# A helical minibinder against a bacterial DUF433 domain-containing protein

The binder covered a surface of the DUF433 domain-containing protein made of helices and neighbouring loops, where aromatic and aliphatic side chains lay among several arginines. The structures and binding effects described here may be plausible, but all were computed and none was measured.

Target sequence: MTTTYQNGTTTQNGAAEQPGELVRELYGGEIYEYYPLGKYIVRAPGVCGGRPTFKYTRLEPSVILAQLSFGRTVAEVVAAYQPSRVTVEGVYEAVKLANQAFMALHRTALPQPEEPELALP

Starting binder: GPLTPKEQALYDALEKIYLEIVETADVDLARLLFKKLLTLDLEQITVAQKAFMKLKKEGRFKNAEQDIKLHLIGFEYIIARRVKDKKAAQ

In silico complex, binder last:
């Protein structure tokens, strides 16, 4: 059973890529909470720092997008990740979200917090 | 050929990091390693591949948690592709 929390988002729609409502579901016997970014990609509190992930996973779309940028085709990446939540439609949604973020970034400059870097010898 | 002392130190560090990611199911460490793998030079990425493939051949990834298996797929591809691309640029 899925319970939708609709605080502050009762309009449900607006400009492209509206913030999703907080959704709470029972998945595998546990509560799974998330803000939808689309059908396949979500931001789940407490998962990967709240960064986007494929729904029901701890895999960030950035990992898939990087592989595409090195020339792995969508068909190849989907085949490599079977059986998983990385589907053709999910990958295209990641590309759509990345494009939206790209256009938003290049409209105005945004400050970025510095991320830690893994130290190697 | 044999690894230099610097290459061996990198190999040992990467081997430990791969194993830590797998043994503790640490996706945040996996994210950091993935980002680092995107920036390594040819010598470094080649060492990363050697360590990865050794652990894979030893079966050290076989029982990894499911989300970690997804990350390992990404590591393997990026490492192999970057080795291939940098060799082609020589």
């Amino acid at each position: 059973m899925t319970t939708t929390y609709q605080n502050g988002t009762t309009t449900q729609n607006g400009a492209a890529e509206q913030p999703g409502e907080l959704v709470r579901e029972l998945y595998g016997g546990e509560i799974y909470e998330y803000y939808p970014l689309g059908k396949y990609i979500v931001r789940a509190p407490g998962v990967c720092g709240g960064r986007p992930t494929f729904k029901y996973t701890r895999l960030e779309p950035s990992v898939i997008l990087a592989q595409l940028s090195f020339g792995r085709t969508v068909a190849e990446v989907v085949a490599a990740y079977q059986p998983s939540r990385v589907t053709v439609e999910g990958v295209y949604e990641a590309v759509k979200l990345a494009n939206q973020a790209f256009m938003a970034l290049h409209r105005t400059a945004l400050p970025q917090p510095e991320e830690p870097e893994l130290a190697l010898p | 050929g044999p690894l230099t002392p610097k290459e061996q130190a990198l190999y040992d560090a990467l081997e430990k990091i791969y194993l830590e990611i797998v043994e503790t199911a640490d996706v945040d460490l996996a994210r950091l390693l993935f980002k680092k793998l995107l920036t390594l030079d040819l010598e470094q990425i080649t060492v990363a591949q050697k360590a990865f493939m050794k652990l894979k051949k030893e079966g050290r990834f076989k029982n990894a948690e499911q989300d970690i298996k997804l990350h390992l797929i990404g590591f393997e591809y990026i490492i192999a592709r970057r080795v291939k691309d940098k060799k082609a640029a020589q």

A script chose the swaps. Each mutant was built on the baseline, meaning the best design up to that point, and compared with it. All swaps were in the binder.

## Helices 2 and 4 across the target face

In Ala9Val + Tyr77His, the original helix 1 alanine grazed target Pro121, while the helix 4 tyrosine lay against target Gln67 and Arg72 and hydrogen-bonded to the latter's backbone. Once these swaps were made, the predicted interaction was undermined. The mutant could not be placed reliably; histidine may have been too short to replace the tyrosine.

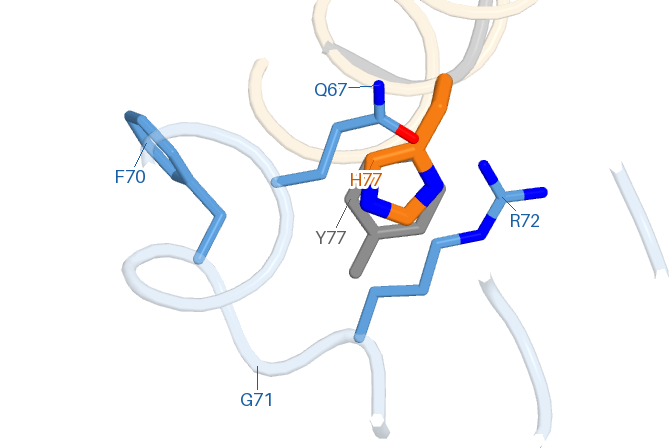
Tyr77His near target Gln67, Phe70 and Arg72, with the old side chain gray, the new one orange and target residues blue. Dashes in these pictures mark polar contacts in a single prediction; the description keeps to bonds found in a majority of the models.

Phe34Met + Ile78Val changed a helix 2 ring resting on target Val63 and Ala66, and a helix 4 residue touching target Gln67 and Phe70. Their effect on modelled binding was to reduce it. No clear binding mode emerged, perhaps because both swaps removed hydrophobic bulk.

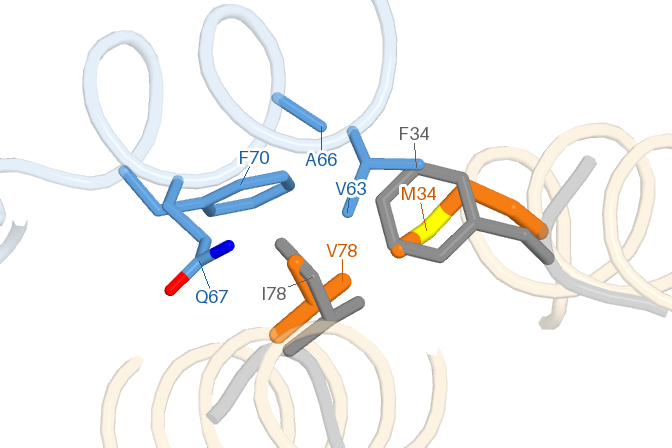
Phe34Met and Ile78Val with target Val63, Ala66, Gln67 and Phe70.

Lys35Arg + Leu38Ala, both on helix 2, replaced a lysine paired with target Glu115 and a leucine touching target Phe70. This mutant was predicted to underperform the baseline. Its placement was uncertain, but alanine would plausibly cover less of the target's ring.

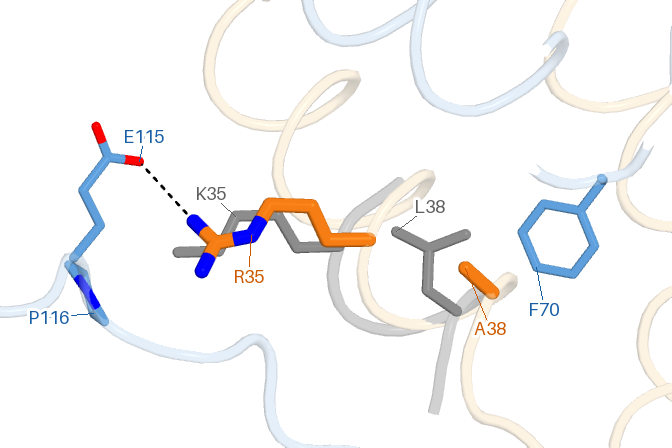
Lys35Arg and Leu38Ala with target Phe70 and Glu115.

Val27Phe + His71Tyr altered a helix 2 contact with target Arg58 and a helix 4 contact with target Leu59. The complex was expected to form less readily. The new contacts were unresolved, though either larger side chain could have crowded this target loop.

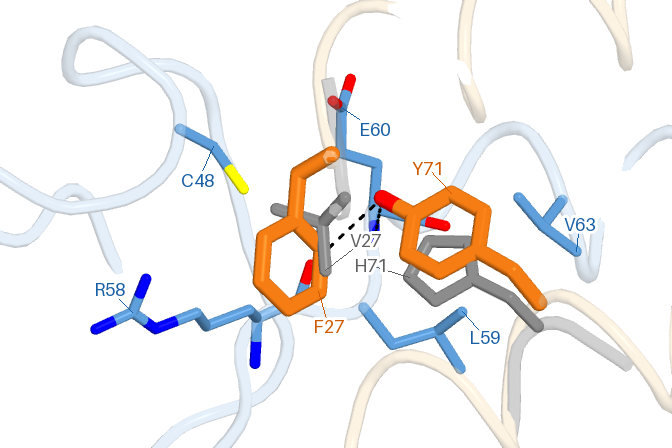
Val27Phe and His71Tyr with target Cys48, Arg58 and Leu59.

Leu40Phe + Ile73Asn replaced a loop residue that brushed target Leu120 and a helix 4 residue seated on target Ala80 and Tyr81. With these swaps, the binder was expected to bind less tightly. No dependable arrangement was found; asparagine may have suited that nonpolar seat poorly.

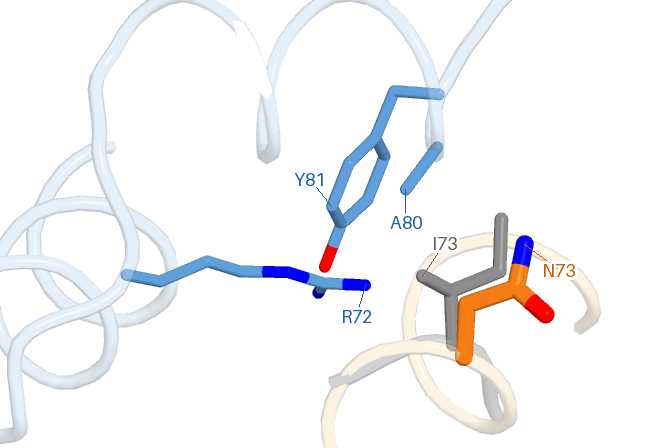
Ile73Asn overlaid on the earlier design's pose, near target Arg72, Ala80 and Tyr81.

Leu32Phe + Ile73Glu changed the same isoleucine, along with a helix 2 leucine that only skimmed target Pro116 and Leu118. Once both were made, the predicted interaction was greatly strengthened, and this mutant became the baseline. Glu73 still lay against target Ala80 and Tyr81 and added a salt bridge to target Arg72, while Phe32 made no lasting target contact. The bridge may have helped, but neither swap was tested alone.

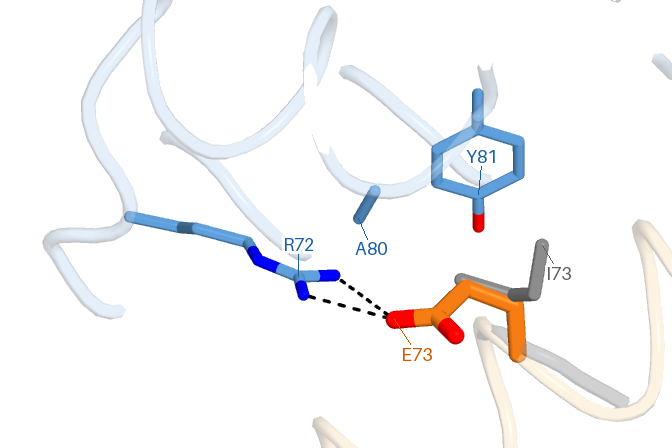
Ile73Glu with target Arg72, Ala80 and Tyr81.

## Around target Arg58 and Phe70

Val27Glu + Leu70Trp replaced the valine beside target Arg58 and a helix 4 leucine nestled among target Leu59, Tyr81 and Ser84, its backbone hydrogen-bonded to that tyrosine. The effect on computed binding was a sharp reduction. The mutant had no well-defined position, and tryptophan may have been too bulky for the site.

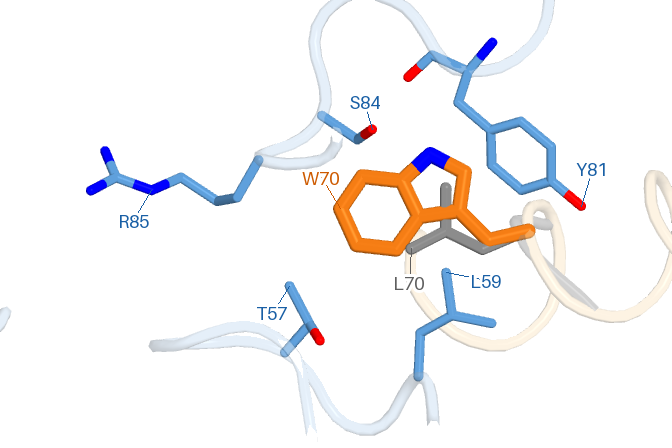
Leu70Trp overlaid on the earlier design's pose, near target Leu59, Tyr81, Ser84 and Arg85.

Glu65Pro + Tyr77Trp changed a loop glutamate paired with target Arg58 and the tyrosine on target Gln67 and Arg72. The binder bearing them fell far below the baseline in predicted binding. Pro65 had no stable target contact. Trp77 reached target Phe70 but gave up the tyrosine's hydrogen bond. Binder Leu70 also lost its hydrogen bond to target Tyr81, and binder Ile78 its contact with target Gln67. The missing salt bridge or a stiffened loop could have been responsible.

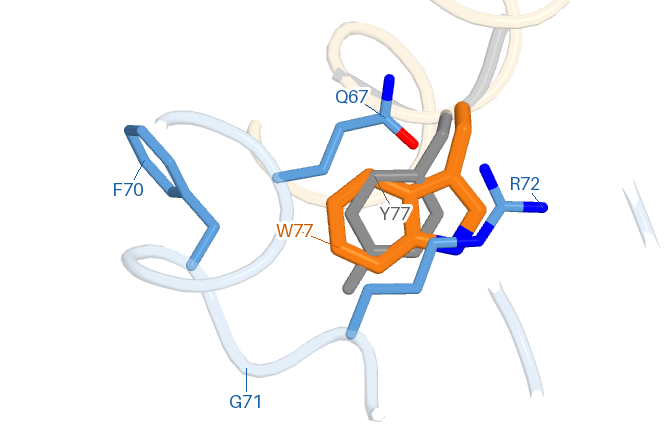
Tyr77Trp with target Gln67, Phe70, Gly71 and Arg72.

Val27Gly + Glu73Thr removed the valine against target Arg58 and the glutamate bridging to target Arg72. The complex was predicted to form far less readily. Its geometry remained unclear; lost packing, lost charge or a less stable helix might each have contributed.

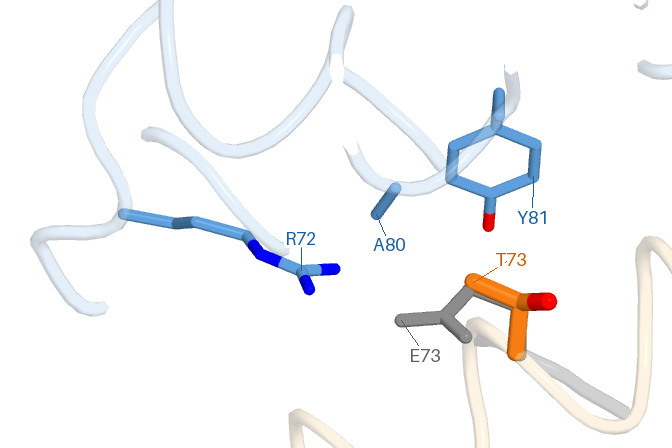
Glu73Thr with target Arg72, Ala80 and Tyr81.

Leu38Phe + Asp67Gln changed the leucine on target Phe70 and a helix 4 aspartate that touched target Thr57 and held target Arg58 by both side chain and backbone. With this pair, the binder was expected to bind much less tightly. No trustworthy complex emerged, but neutral glutamine could not have kept the aspartate's salt bridge, a likely cost.

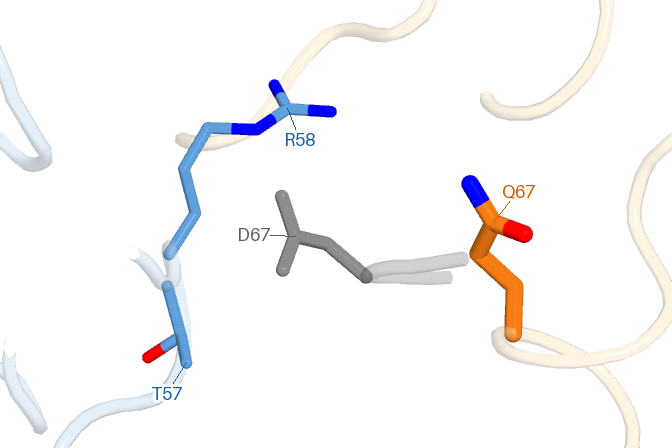
Asp67Gln overlaid on the earlier design's pose, near target Thr57 and Arg58.

Tyr77Trp + Arg81Val replaced the tyrosine bonded to target Arg72 and a helix 4 arginine that lay on target Phe70 and hydrogen-bonded to its backbone. These swaps severely undermined the modelled interaction. Both new side chains touched target Phe70, but both hydrogen bonds to the target backbone were gone, suggesting that packing did not make up for them.

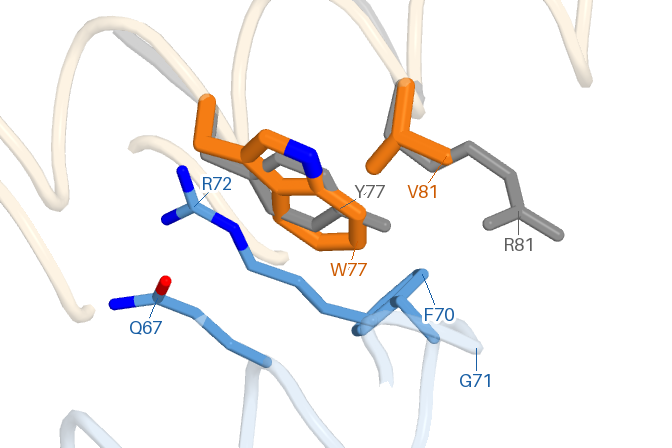
Tyr77Trp and Arg81Val with target Gln67, Phe70 and Arg72.

Glu65Ser + Asp67Ser exchanged the two acids paired with target Arg58. The effect was to reduce predicted binding greatly. The binder found no settled position, consistent with that arginine needing negative charge nearby.

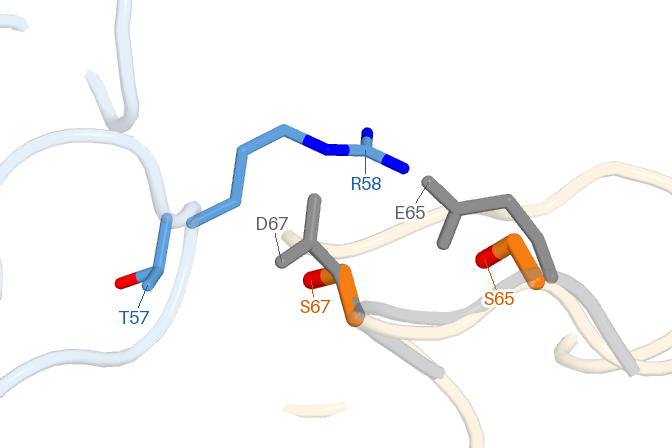
Glu65Ser and Asp67Ser overlaid on the earlier design's pose, near target Thr57 and Arg58.

Glu65Asp + Arg81Val changed the loop's partner for target Arg58 and the arginine on target Phe70. This mutant was predicted to underperform the baseline by a wide margin. Asp65 kept the salt bridge, and Val81 touched target Phe70 without a hydrogen bond. That cast suspicion on Arg81Val, although the shorter acid may also have mattered.

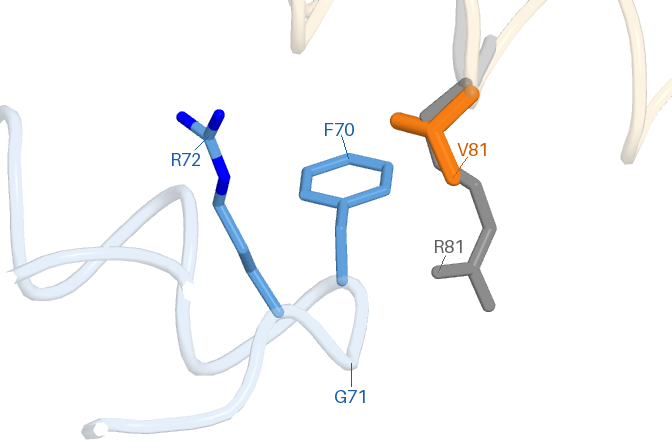
Arg81Val with target Phe70, Gly71 and Arg72.

## Helix 4 beside target Tyr81

Asp67Asn + Leu70Val altered the aspartate holding target Arg58 and the leucine among target Leu59, Tyr81 and Ser84. The complex was expected to form much less readily. New contacts could not be assigned, but the result fitted the other mutants that neutralized binder Asp67.

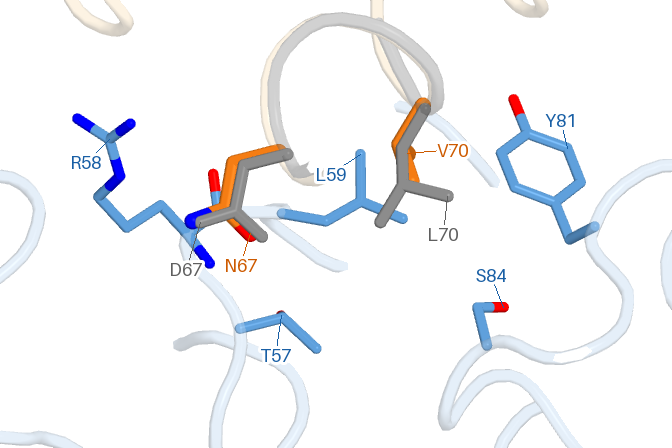
Asp67Asn and Leu70Val overlaid on the earlier design's pose, near target Arg58, Leu59 and Tyr81.

Leu70Asp + Tyr77Trp changed that same leucine and the tyrosine on target Gln67 and Arg72. With these swaps, the binder was expected to bind more tightly, and it became the baseline. Asp70 stayed against target Leu59 and Tyr81 and formed a salt bridge with target Arg85, while Trp77 again added target Phe70. Binder Gln66 gained contacts with target Gln82 and Arg85. The binder's backbone hydrogen bonds to target Tyr81 were lost, as was binder Ile78's contact with target Gln67. Since Trp77 had made the same contacts in two poorer mutants, the new charge pair seemed the likelier cause, though it was never isolated.

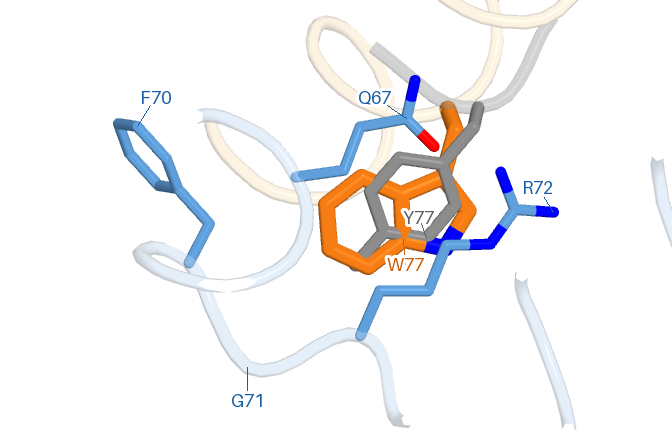
Tyr77Trp beside target Gln67, Phe70, Gly71 and Arg72.

Glu73Ile + Gly74Ala replaced the glutamate paired with target Arg72 and a neighbouring glycine in faint contact with target Gln67 and Tyr81. Once they were made, the predicted interaction was strengthened, and both were carried forward. Ile73 rested on target Ala80 and Tyr81 without the salt bridge, and Ala74 only grazed target Val63, Gln67 and Tyr81. Binder Leu38 reached target Ala66, and binder Asp70 gained a backbone hydrogen bond to target Tyr81. Alanine may have steadied the helix; the bridge appeared dispensable in this setting.

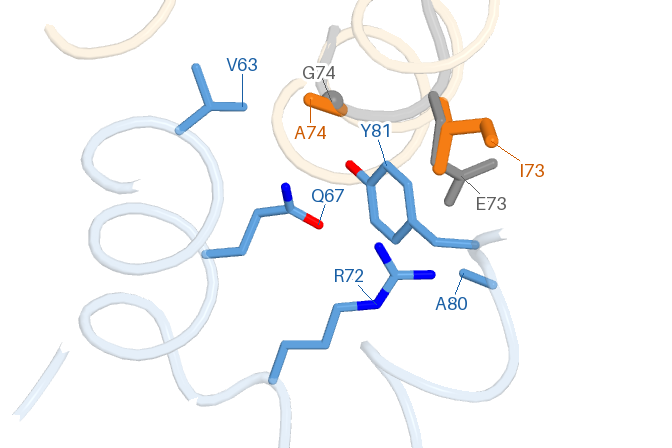
Glu73Ile and Gly74Ala with target Val63, Gln67, Arg72, Ala80 and Tyr81.

## The start of helix 2

Ala25Asp + Val27Glu changed a loop alanine whose backbone hydrogen-bonded to target Arg58, and the valine against that arginine. Their effect was to reduce predicted binding steeply, so the baseline stood. Both acids formed salt bridges with target Arg58, and Glu27 also hydrogen-bonded to target Cys48, Gly49 and Arg51, but binder Glu65 lost its own bridge. The added contacts did not explain the result; perhaps too many acids competed for one arginine.

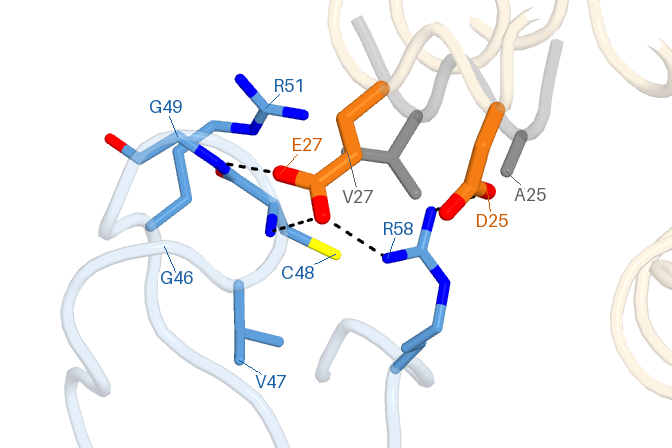
Ala25Asp and Val27Glu near target Cys48, Gly49, Arg51 and Arg58, with the old binder overlaid on the new pose.

## The whole interface

The best design came from the Glu73Ile + Gly74Ala mutant and was predicted to bind far better than the start. It carried Leu32Phe + Leu70Asp + Gly74Ala + Tyr77Trp, with position 73 back at isoleucine.

Final binder: GPLTPKEQALYDALEKIYLEIVETADVDLARFLFKKLLTLDLEQITVAQKAFMKLKKEGRFKNAEQDIKDHLIAFEWIIARRVKDKKAAQ

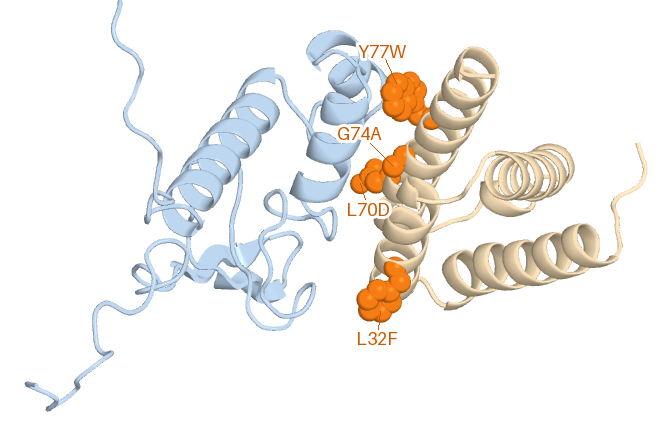
The final complex, with the target pale blue, the binder pale orange and side chains that differ from the start as orange spheres.

The predictions favored acids at binder positions 65 and 67 facing target Arg58, and aspartate at 70 facing target Arg85. Binder Asp28 and Arg31, never varied, paired with target Arg51 and Glu60. Hydrophobic binder residues Phe34, Leu38 and Ile78 covered the target helix from Val63 to Phe70, flanked by a large aromatic at binder position 77 and by binder Arg81, which bonded to the target backbone. Binder position 73 accepted isoleucine or glutamate against target Ala80 and Tyr81, with isoleucine doing best alongside Ala74.

Because swaps came in pairs, the lessons for single positions remained inferences. The predictions disfavored mutants that neutralized binder Glu65 or Asp67, trimmed the hydrophobic side chains at 34, 38 or 78, or put valine in place of Arg81. They also favored keeping binder Val27 and not crowding further acids around target Arg58.